The target is the region 4 domain of a sigma-70-type RNA polymerase protein, a kind of domain that typically recognizes promoter DNA. Its site was mostly helical and rich in charged side chains, with aromatic and nonpolar patches among them. The starting minibinder, 86 residues long, lay across it with two helices.

Target sequence: MSTYEEVKKHFLCECQSYTYYEQKIAELQRDEAIYPLKAELFLAHADYARRMNYVKDKLSQLDDTTRAMIEYRYIKGFSAEKTSNIVGYAREEIPRKINKNLKKVLTM

Starting binder: MSIFSGLSEEELRELIKILNAAIPKYRELIDEQDEIAYEAGSGSPIAKVAFAIADKLEEVLEVLQALYREASRELDRKERERRRRQ

In silico complex, binder last:
Amino acid sequence: MSTYEEVKKHFLCECQSYTYYEQKIAELQRDEAIYPLKAELFLAHADYARRMNYVKDKLSQLDDTTRAMIEYRYIKGFSAEKTSNIVGYAREEIPRKINKNLKKVLTM
Amino acid sequence: MSIFSGLSEEELRELIKILNAAIPKYRELIDEQDEIAYEAGSGSPIAKVAFAIADKLEEVLEVLQALYREASRELDRKERERRRRQ
């Protein structure tokens, strides 16, 4: 397994969890207002923020079409067919386009 | 009313870890079928079979994603409850 394939798997797993990280940060912000000196909350918040920023950083480097494909397929979790209908590409072309453009971003 | 309400925080973390490993594997299997369809041509009999297989894998993936979301919500509830009771 190549280094790119490992980085790709990691990035896409972070995309899958992105919405969960968003929800956790909102809840941690409320709890931090109640318990402002609790290091556990600060460390968890920082970790989720770091994970979300990694995803945002890589997505920002992609063209609009590839970014949308990843957002629908991985962040929103839509099926390959539903993603295809929204972005206007044949479903069998989507993995190739994602892989081609993501490789450029993740191997810089 | 979670089906996971009887699990501990540690059990929920382990379940989430299993789901995090499984979901990408199902996406890889689906992508493999879409690659077969691409190579065979989208209107070919081979492509139609590959899409049918991929669609069944999507049904499993949808279930795994729903379980992941529910386990994550329940873990969050237990973490908040623990923080209140310290």

All structures and outcomes here were computed rather than measured, with each mutation judged by its effect on a predicted interface. Mutations always refer to the binder, and the starting design was the first running best.

## Variant 1: position 61

The first mutation was L to N at position 61, in helix 2, where the leucine grazed target R73. Predicted binding was greatly reduced. The asparagine made no lasting contact with the target. Leucine may have supported the binder's own helical packing, a job poorly suited to a small polar amide.

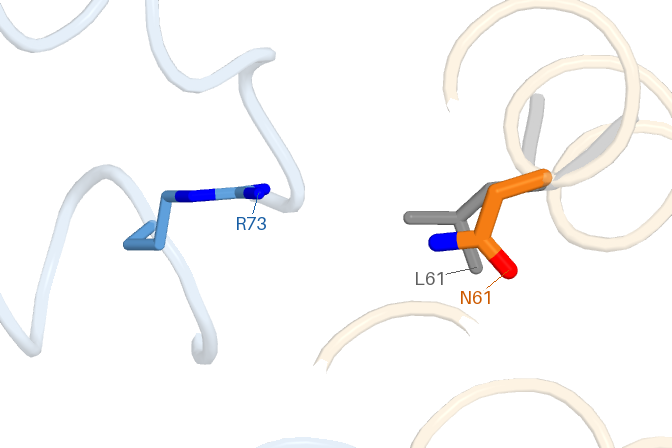
L to N at position 61 near target R73, with the old side chain gray, the new one orange and target residues blue. In every panel, a dashed line is a polar contact in that particular model; only those that persist from model to model count as bonds in the text.

## Variant 2: position 27

Helix 1 was mutated from R to H at position 27. The arginine hydrogen-bonded to target Q16 and the backbone of R73, and rested against Y74, but its positive charge lay near that of R73. The modelled interface improved, and this became the running best. Histidine sat against target R73 and Y74. A mostly neutral ring probably relieved the repulsion, outweighing the lost hydrogen bonds.

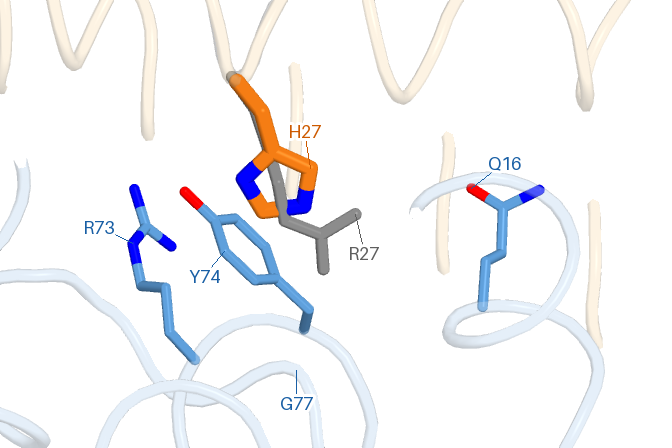
R to H at position 27, with target Q16, R73, Y74 and G77.

## Variant 3: position 61

Next came L to F at position 61, replacing the leucine at the fringe of target R73. Predicted affinity fell, and leucine stayed. Phenylalanine only brushed target R73 and G77, while binder I23 and P24 lost contact with target Q16 and L12, respectively. Together with the asparagine result, this suggested that both nonpolar character and shape mattered here.

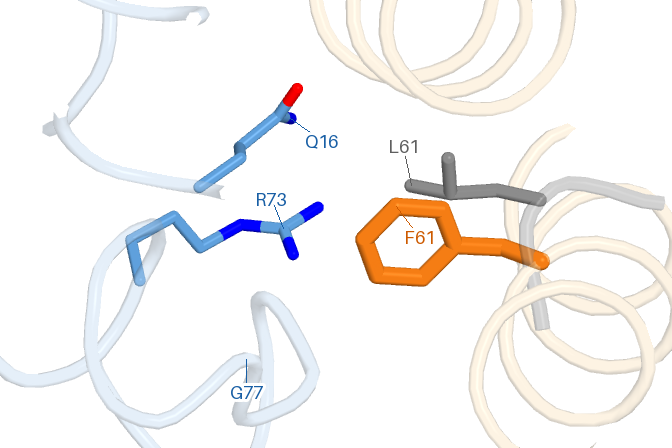
L to F at position 61, with target Q16, R73 and G77.

## Variant 4: position 58

The mutation E to L at position 58 removed a helix 2 glutamate that formed a salt bridge with target R73 and touched S79. The modelled interface deteriorated sharply, and the binder could no longer be placed reliably. Leucine cannot pair with arginine, so the lost salt bridge was a likely cause.

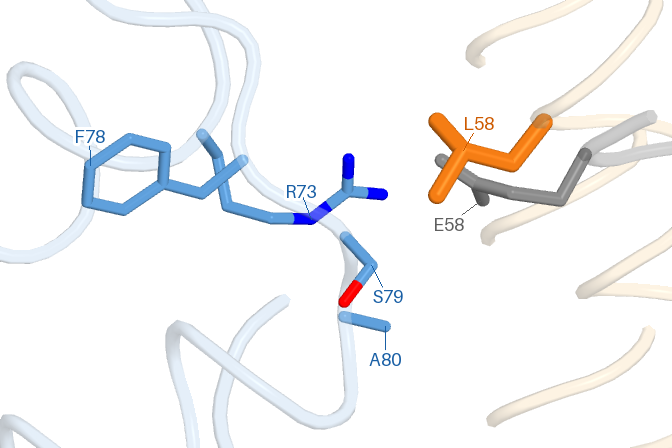
E to L at position 58, with target R73, F78, S79 and A80.

## Variant 5: position 21

In helix 1, A to E at position 21 changed a residue with no persistent target contact. Predicted binding was essentially unchanged, and alanine was retained. Glutamate found no partner either, presumably because this position lay outside the interface.

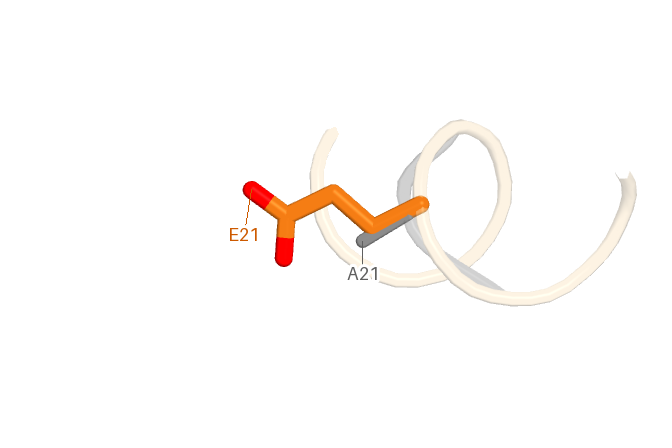
A to E at position 21, with no target residue close enough to be drawn.

## Variant 6: position 35

With E to D at position 35, an acid in helix 1 that lightly touched target R96 was shortened. Predicted affinity held steady, so the mutation was not kept. Aspartate formed a salt bridge with R96, but binder D34 lost some packing against target R91 and P95 while gaining some against E92. These shifts may have cancelled out.

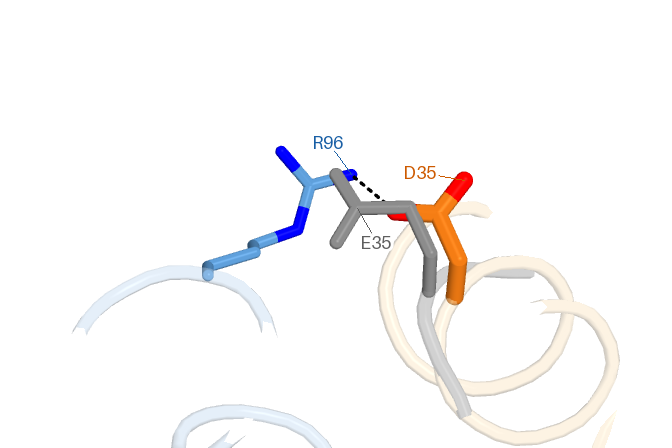
E to D at position 35, with target R96.

## Variant 7: position 54

This variant carried A to Y at position 54, in helix 2, where the alanine just reached target R91. Predicted affinity fell steeply. No dependable binding arrangement emerged, so the new contacts were unknown. The likeliest explanation was crowding, with a large ring forced into space suited to a methyl group.

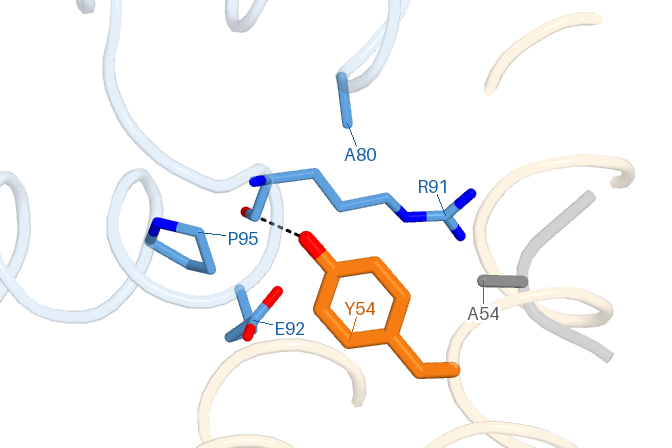
A to Y at position 54, with target A80, R91, E92 and P95.

## Variant 8: positions 42, 58 and 79

Three mutations came together: S to P at position 42, E to Q at position 58, and E to H at position 79. The loop serine skimmed target E92, E58 paired with target R73 and touched S79, and E79 paired with target K24. Predicted binding was much reduced.

Proline lay against E92 and glutamine still touched S79, but the salt bridges from positions 58 and 79 disappeared, as did one between binder R82 and target E40. Binder D31 took up pairing with R73. The lost acids plausibly hurt, although no single mutation could be blamed.

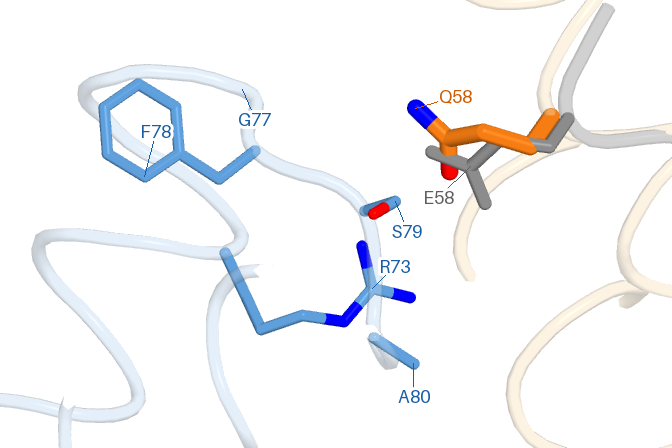
E to Q at position 58, with target R73, G77, F78, S79 and A80.

## Variant 9: position 23

The mutation I to M at position 23 altered a helix 1 residue resting against target Q16. Predicted affinity rose, and the variant, carrying H27 and M23, became the running best. Methionine kept that contact, and Q16 also gained a hydrogen bond to the backbone of binder N20 and packing with binder P24, though a few contacts were lost elsewhere. An unbranched, flexible side chain may have let the helix settle better around Q16.

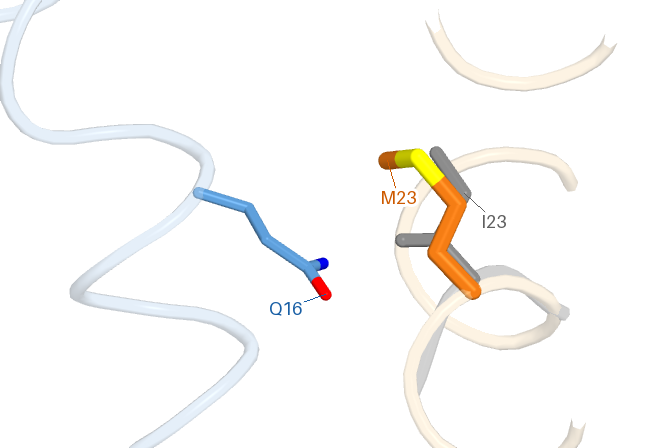
I to M at position 23, with target Q16.

## Variant 10: position 84

Near the end of helix 2, R to F at position 84 replaced an arginine in glancing contact with target Y35. The modelled interface was about as good as before, and arginine stayed. Phenylalanine lay against Y35, and binder R80 gained a salt bridge with target D31. Contacts this peripheral apparently added little.

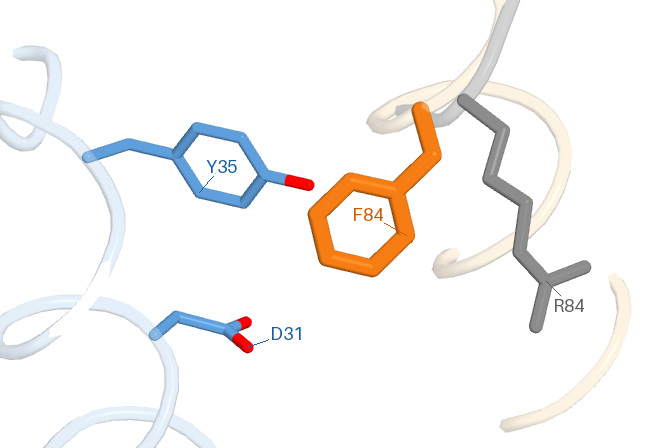
R to F at position 84, with target D31 and Y35.

## Variant 11: position 84

The same arginine beside target Y35 was mutated again, from R to W at position 84. Predicted binding was unchanged, as was the running best. Tryptophan did not engage the target consistently, though binder R80 again paired with target D31. Touching Y35 thus seemed to make little difference.

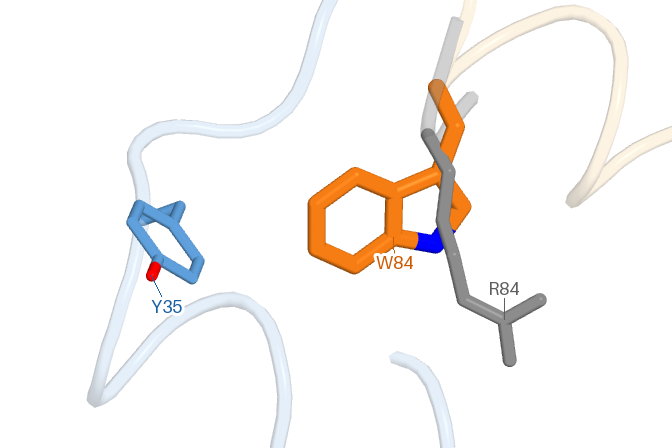
R to W at position 84, with target Y35.

## Variant 12: position 35

The mutation E to Q at position 35 neutralized a glutamate that, in the running best, formed a salt bridge with target R96. Predicted affinity stayed level, and glutamate was kept. Glutamine hydrogen-bonded to R96, while binder E39 lost its own salt bridge to that residue. A polar partner appeared sufficient here, perhaps because exposed ion pairs are screened by water.

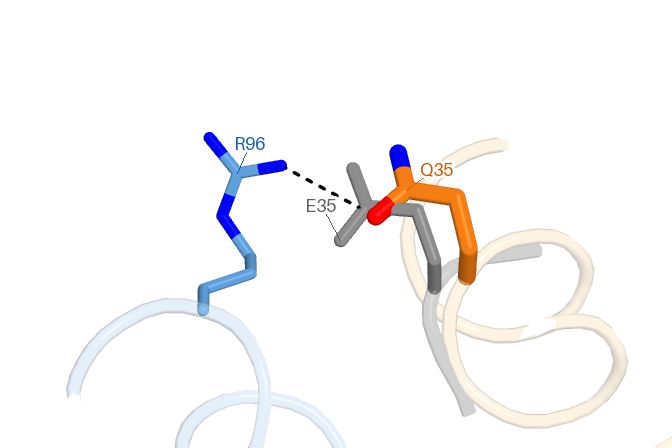
E to Q at position 35, with target R96.

## Variant 13: position 58

A charge was reversed by E to R at position 58. The glutamate paired with target R73, touched S79 and hydrogen-bonded to the backbone of A80. Predicted binding was severely reduced, leaving the binder's placement uncertain. Arginine would be expected to repel R73 and could not accept a backbone hydrogen bond as the carboxylate could.

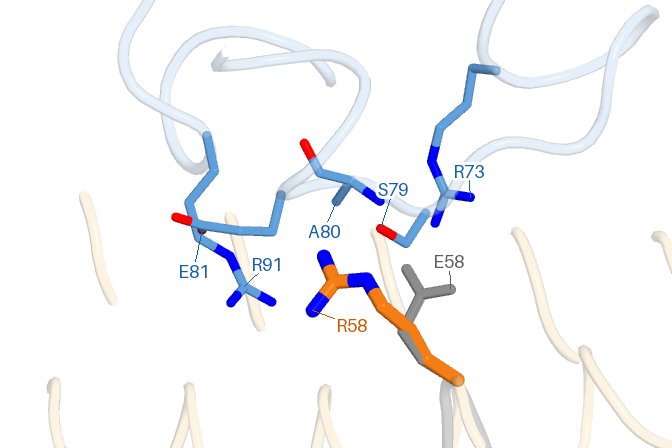
E to R at position 58, laid onto the earlier design's pose, with target R73, S79, A80, E81 and R91.

## Variant 14: positions 24, 34 and 84

This variant combined P to K at position 24, D to P at position 34, and R to K at position 84. In helix 1, P24 nestled against target K9, L12, C13 and Q16, while D34 paired with target R91 and touched E92. R84 grazed target Y35.

The modelled interface deteriorated badly, with no trustworthy pose to inspect. Lysine at 24 would bring positive charge near target K9, and proline at 34 could distort the helix as well as remove a salt bridge. Neither explanation was tested alone.

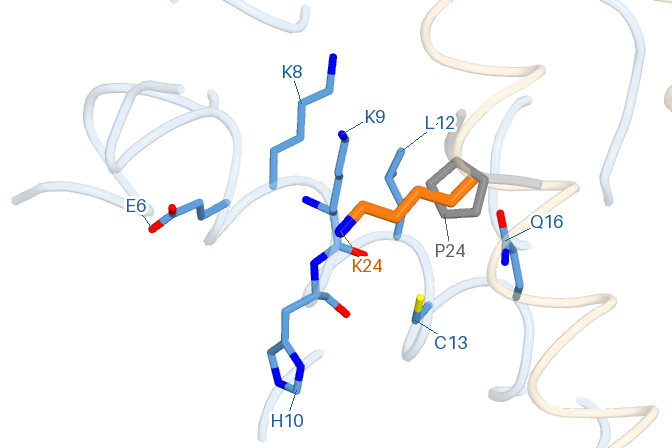
P to K at position 24, laid onto the earlier design's pose, with target residues including K8, K9, L12, C13 and Q16.

## Variant 15: position 58

With E to K at position 58, lysine replaced the glutamate that met target R73, S79 and A80. Predicted affinity fell a long way, and the pose was unreliable. Every variant lacking this glutamate had fared much worse, which suggested that the pocket beside R73 required a negative charge.

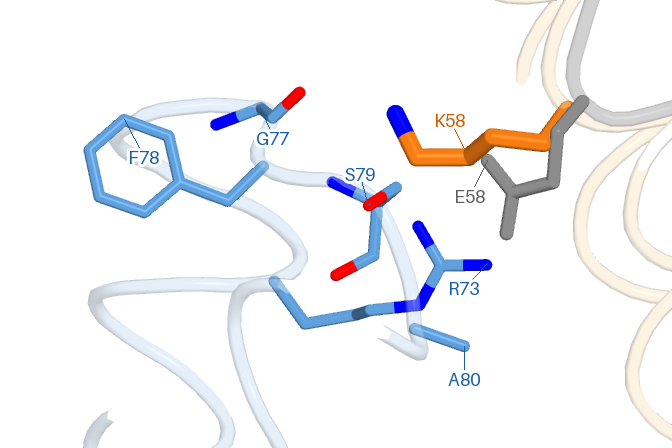
E to K at position 58, laid onto the earlier design's pose, with target R73, G77, F78, S79 and A80.

## Variant 16: positions 24, 38 and 51

The mutations were P to Q at position 24, Y to K at position 38, and F to R at position 51. P24 contacted target K9, L12, C13 and Q16. Y38, in helix 1, covered target E92, E93 and R96, and F51, in helix 2, lay against target R91 and E92.

Predicted binding was drastically reduced, and no convincing complex was obtained. Losing aromatic surface while adding positive charges near target arginines could explain this, but the individual effects were inseparable.

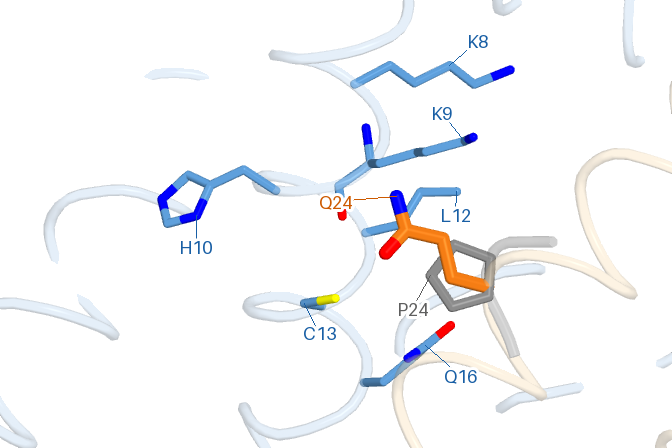
P to Q at position 24, laid onto the earlier design's pose, with target K8, K9, H10, L12, C13 and Q16.

## Variant 17: position 65

In helix 2, Q to V at position 65 replaced a glutamine hydrogen-bonded to the backbone of target G77. The modelled interface deteriorated greatly. Valine made no stable target contact. Being short and nonpolar, it probably left that backbone group unpartnered, and its branching also suits helices less well.

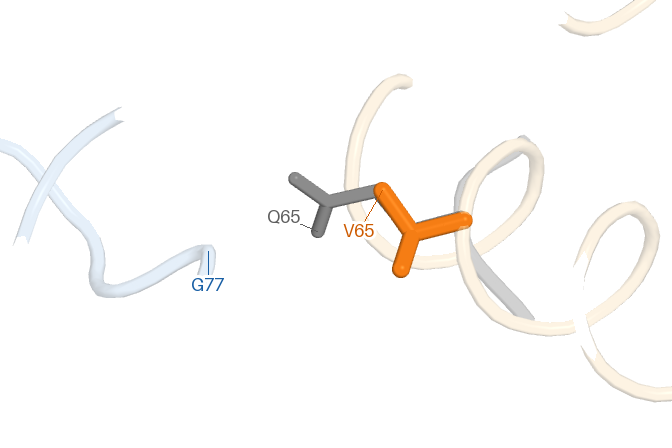
Q to V at position 65, with target G77.

## Variant 18: positions 24, 34 and 72

Here the mutations were P to Y at position 24, D to Y at position 34, and S to N at position 72. P24 touched target K9, L12, C13 and Q16, D34 paired with target R91 and touched E92, and S72, in helix 2, met target Y20. Predicted binding was improved, and all three mutations entered the running best.

Y24 lay against target K9, L12 and C13, Y34 spread across target A80, R91, E92 and P95, and N72 stayed against Y20. The salt bridge from position 34 vanished, as did those from binder E28 and D31 to target K9 and K8, respectively. Broader aromatic packing may have more than compensated, though credit belonged only to the combination.

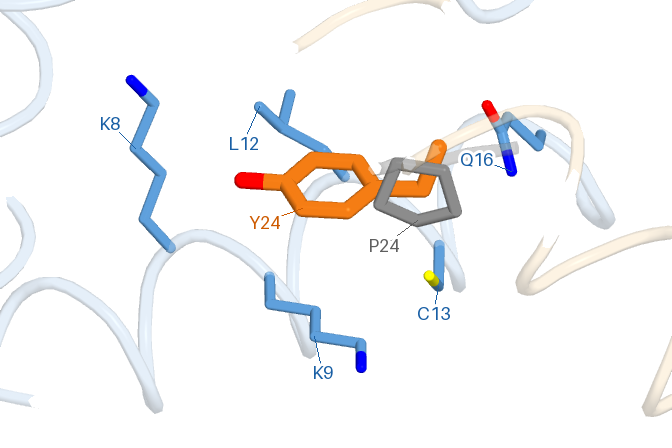
P to Y at position 24, with target K8, K9, L12, C13 and Q16.

## Variant 19: position 82

The mutation R to G at position 82 removed a salt bridge to target E40 near the end of helix 2. Predicted affinity was much the same, and arginine was retained. Glycine had no sustained target contact, so this outlying ion pair seemed dispensable.

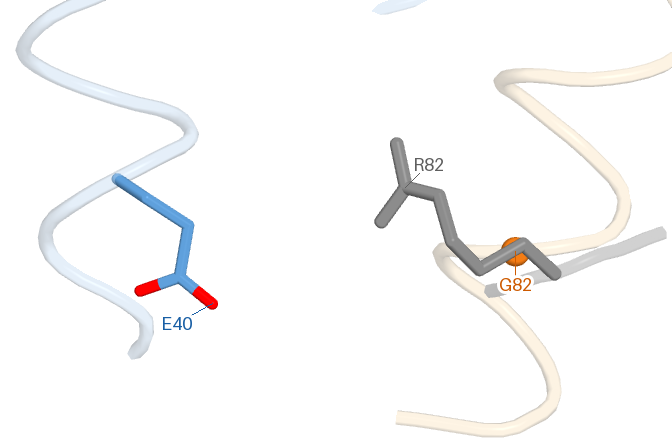
R to G at position 82, with target E40.

## What the predictions favored

The overall best was variant 18, which differed from the start by M23, Y24, H27, Y34 and N72. Its modelled interface was greatly improved over the starting one and was predicted with confidence.

Final binder: MSIFSGLSEEELRELIKILNAAMYKYHELIDEQYEIAYEAGSGSPIAKVAFAIADKLEEVLEVLQALYREANRELDRKERERRRRQ

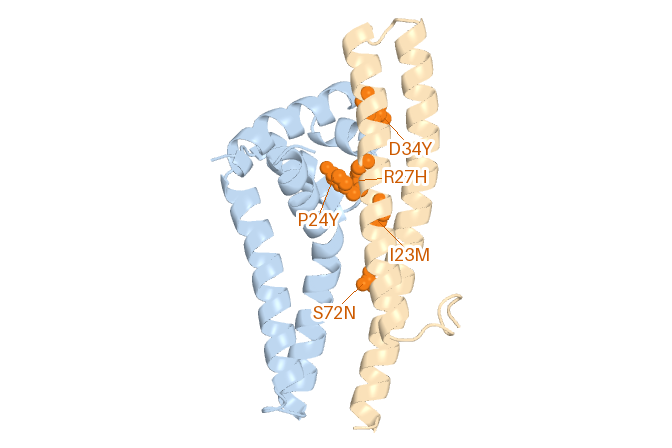
The whole final complex, with the target pale blue, the binder pale orange and side chains that differ from the start as orange spheres.

On helix 2, the predictions favored glutamate at 58, facing target R73 and the A80 backbone, and glutamine at 65, reaching the backbone of target G77. Nearby, they preferred a small alanine at 54 and a nonpolar leucine at 61, although both scarcely touched the target.

On helix 1, they favored flexible methionine at 23, against target Q16, and histidine over arginine at 27, beside target R73 and Y74. Tyrosines at 24 and 34 were supported only as a set with N72. Binder Y38 and F51 added aromatic cover around target E92, but neither was tested alone. Positions 21, 35, 82 and 84 tolerated the mutations tried without predicted gain.

Overall, the predictions favored a few well-placed polar groups surrounded by close packing, more than extra salt bridges at the rim. They argued against positive charge near target R73, loss of the acid at 58 or the hydrogen bond at 65, bulk at 54, and a polar or aromatic replacement at 61.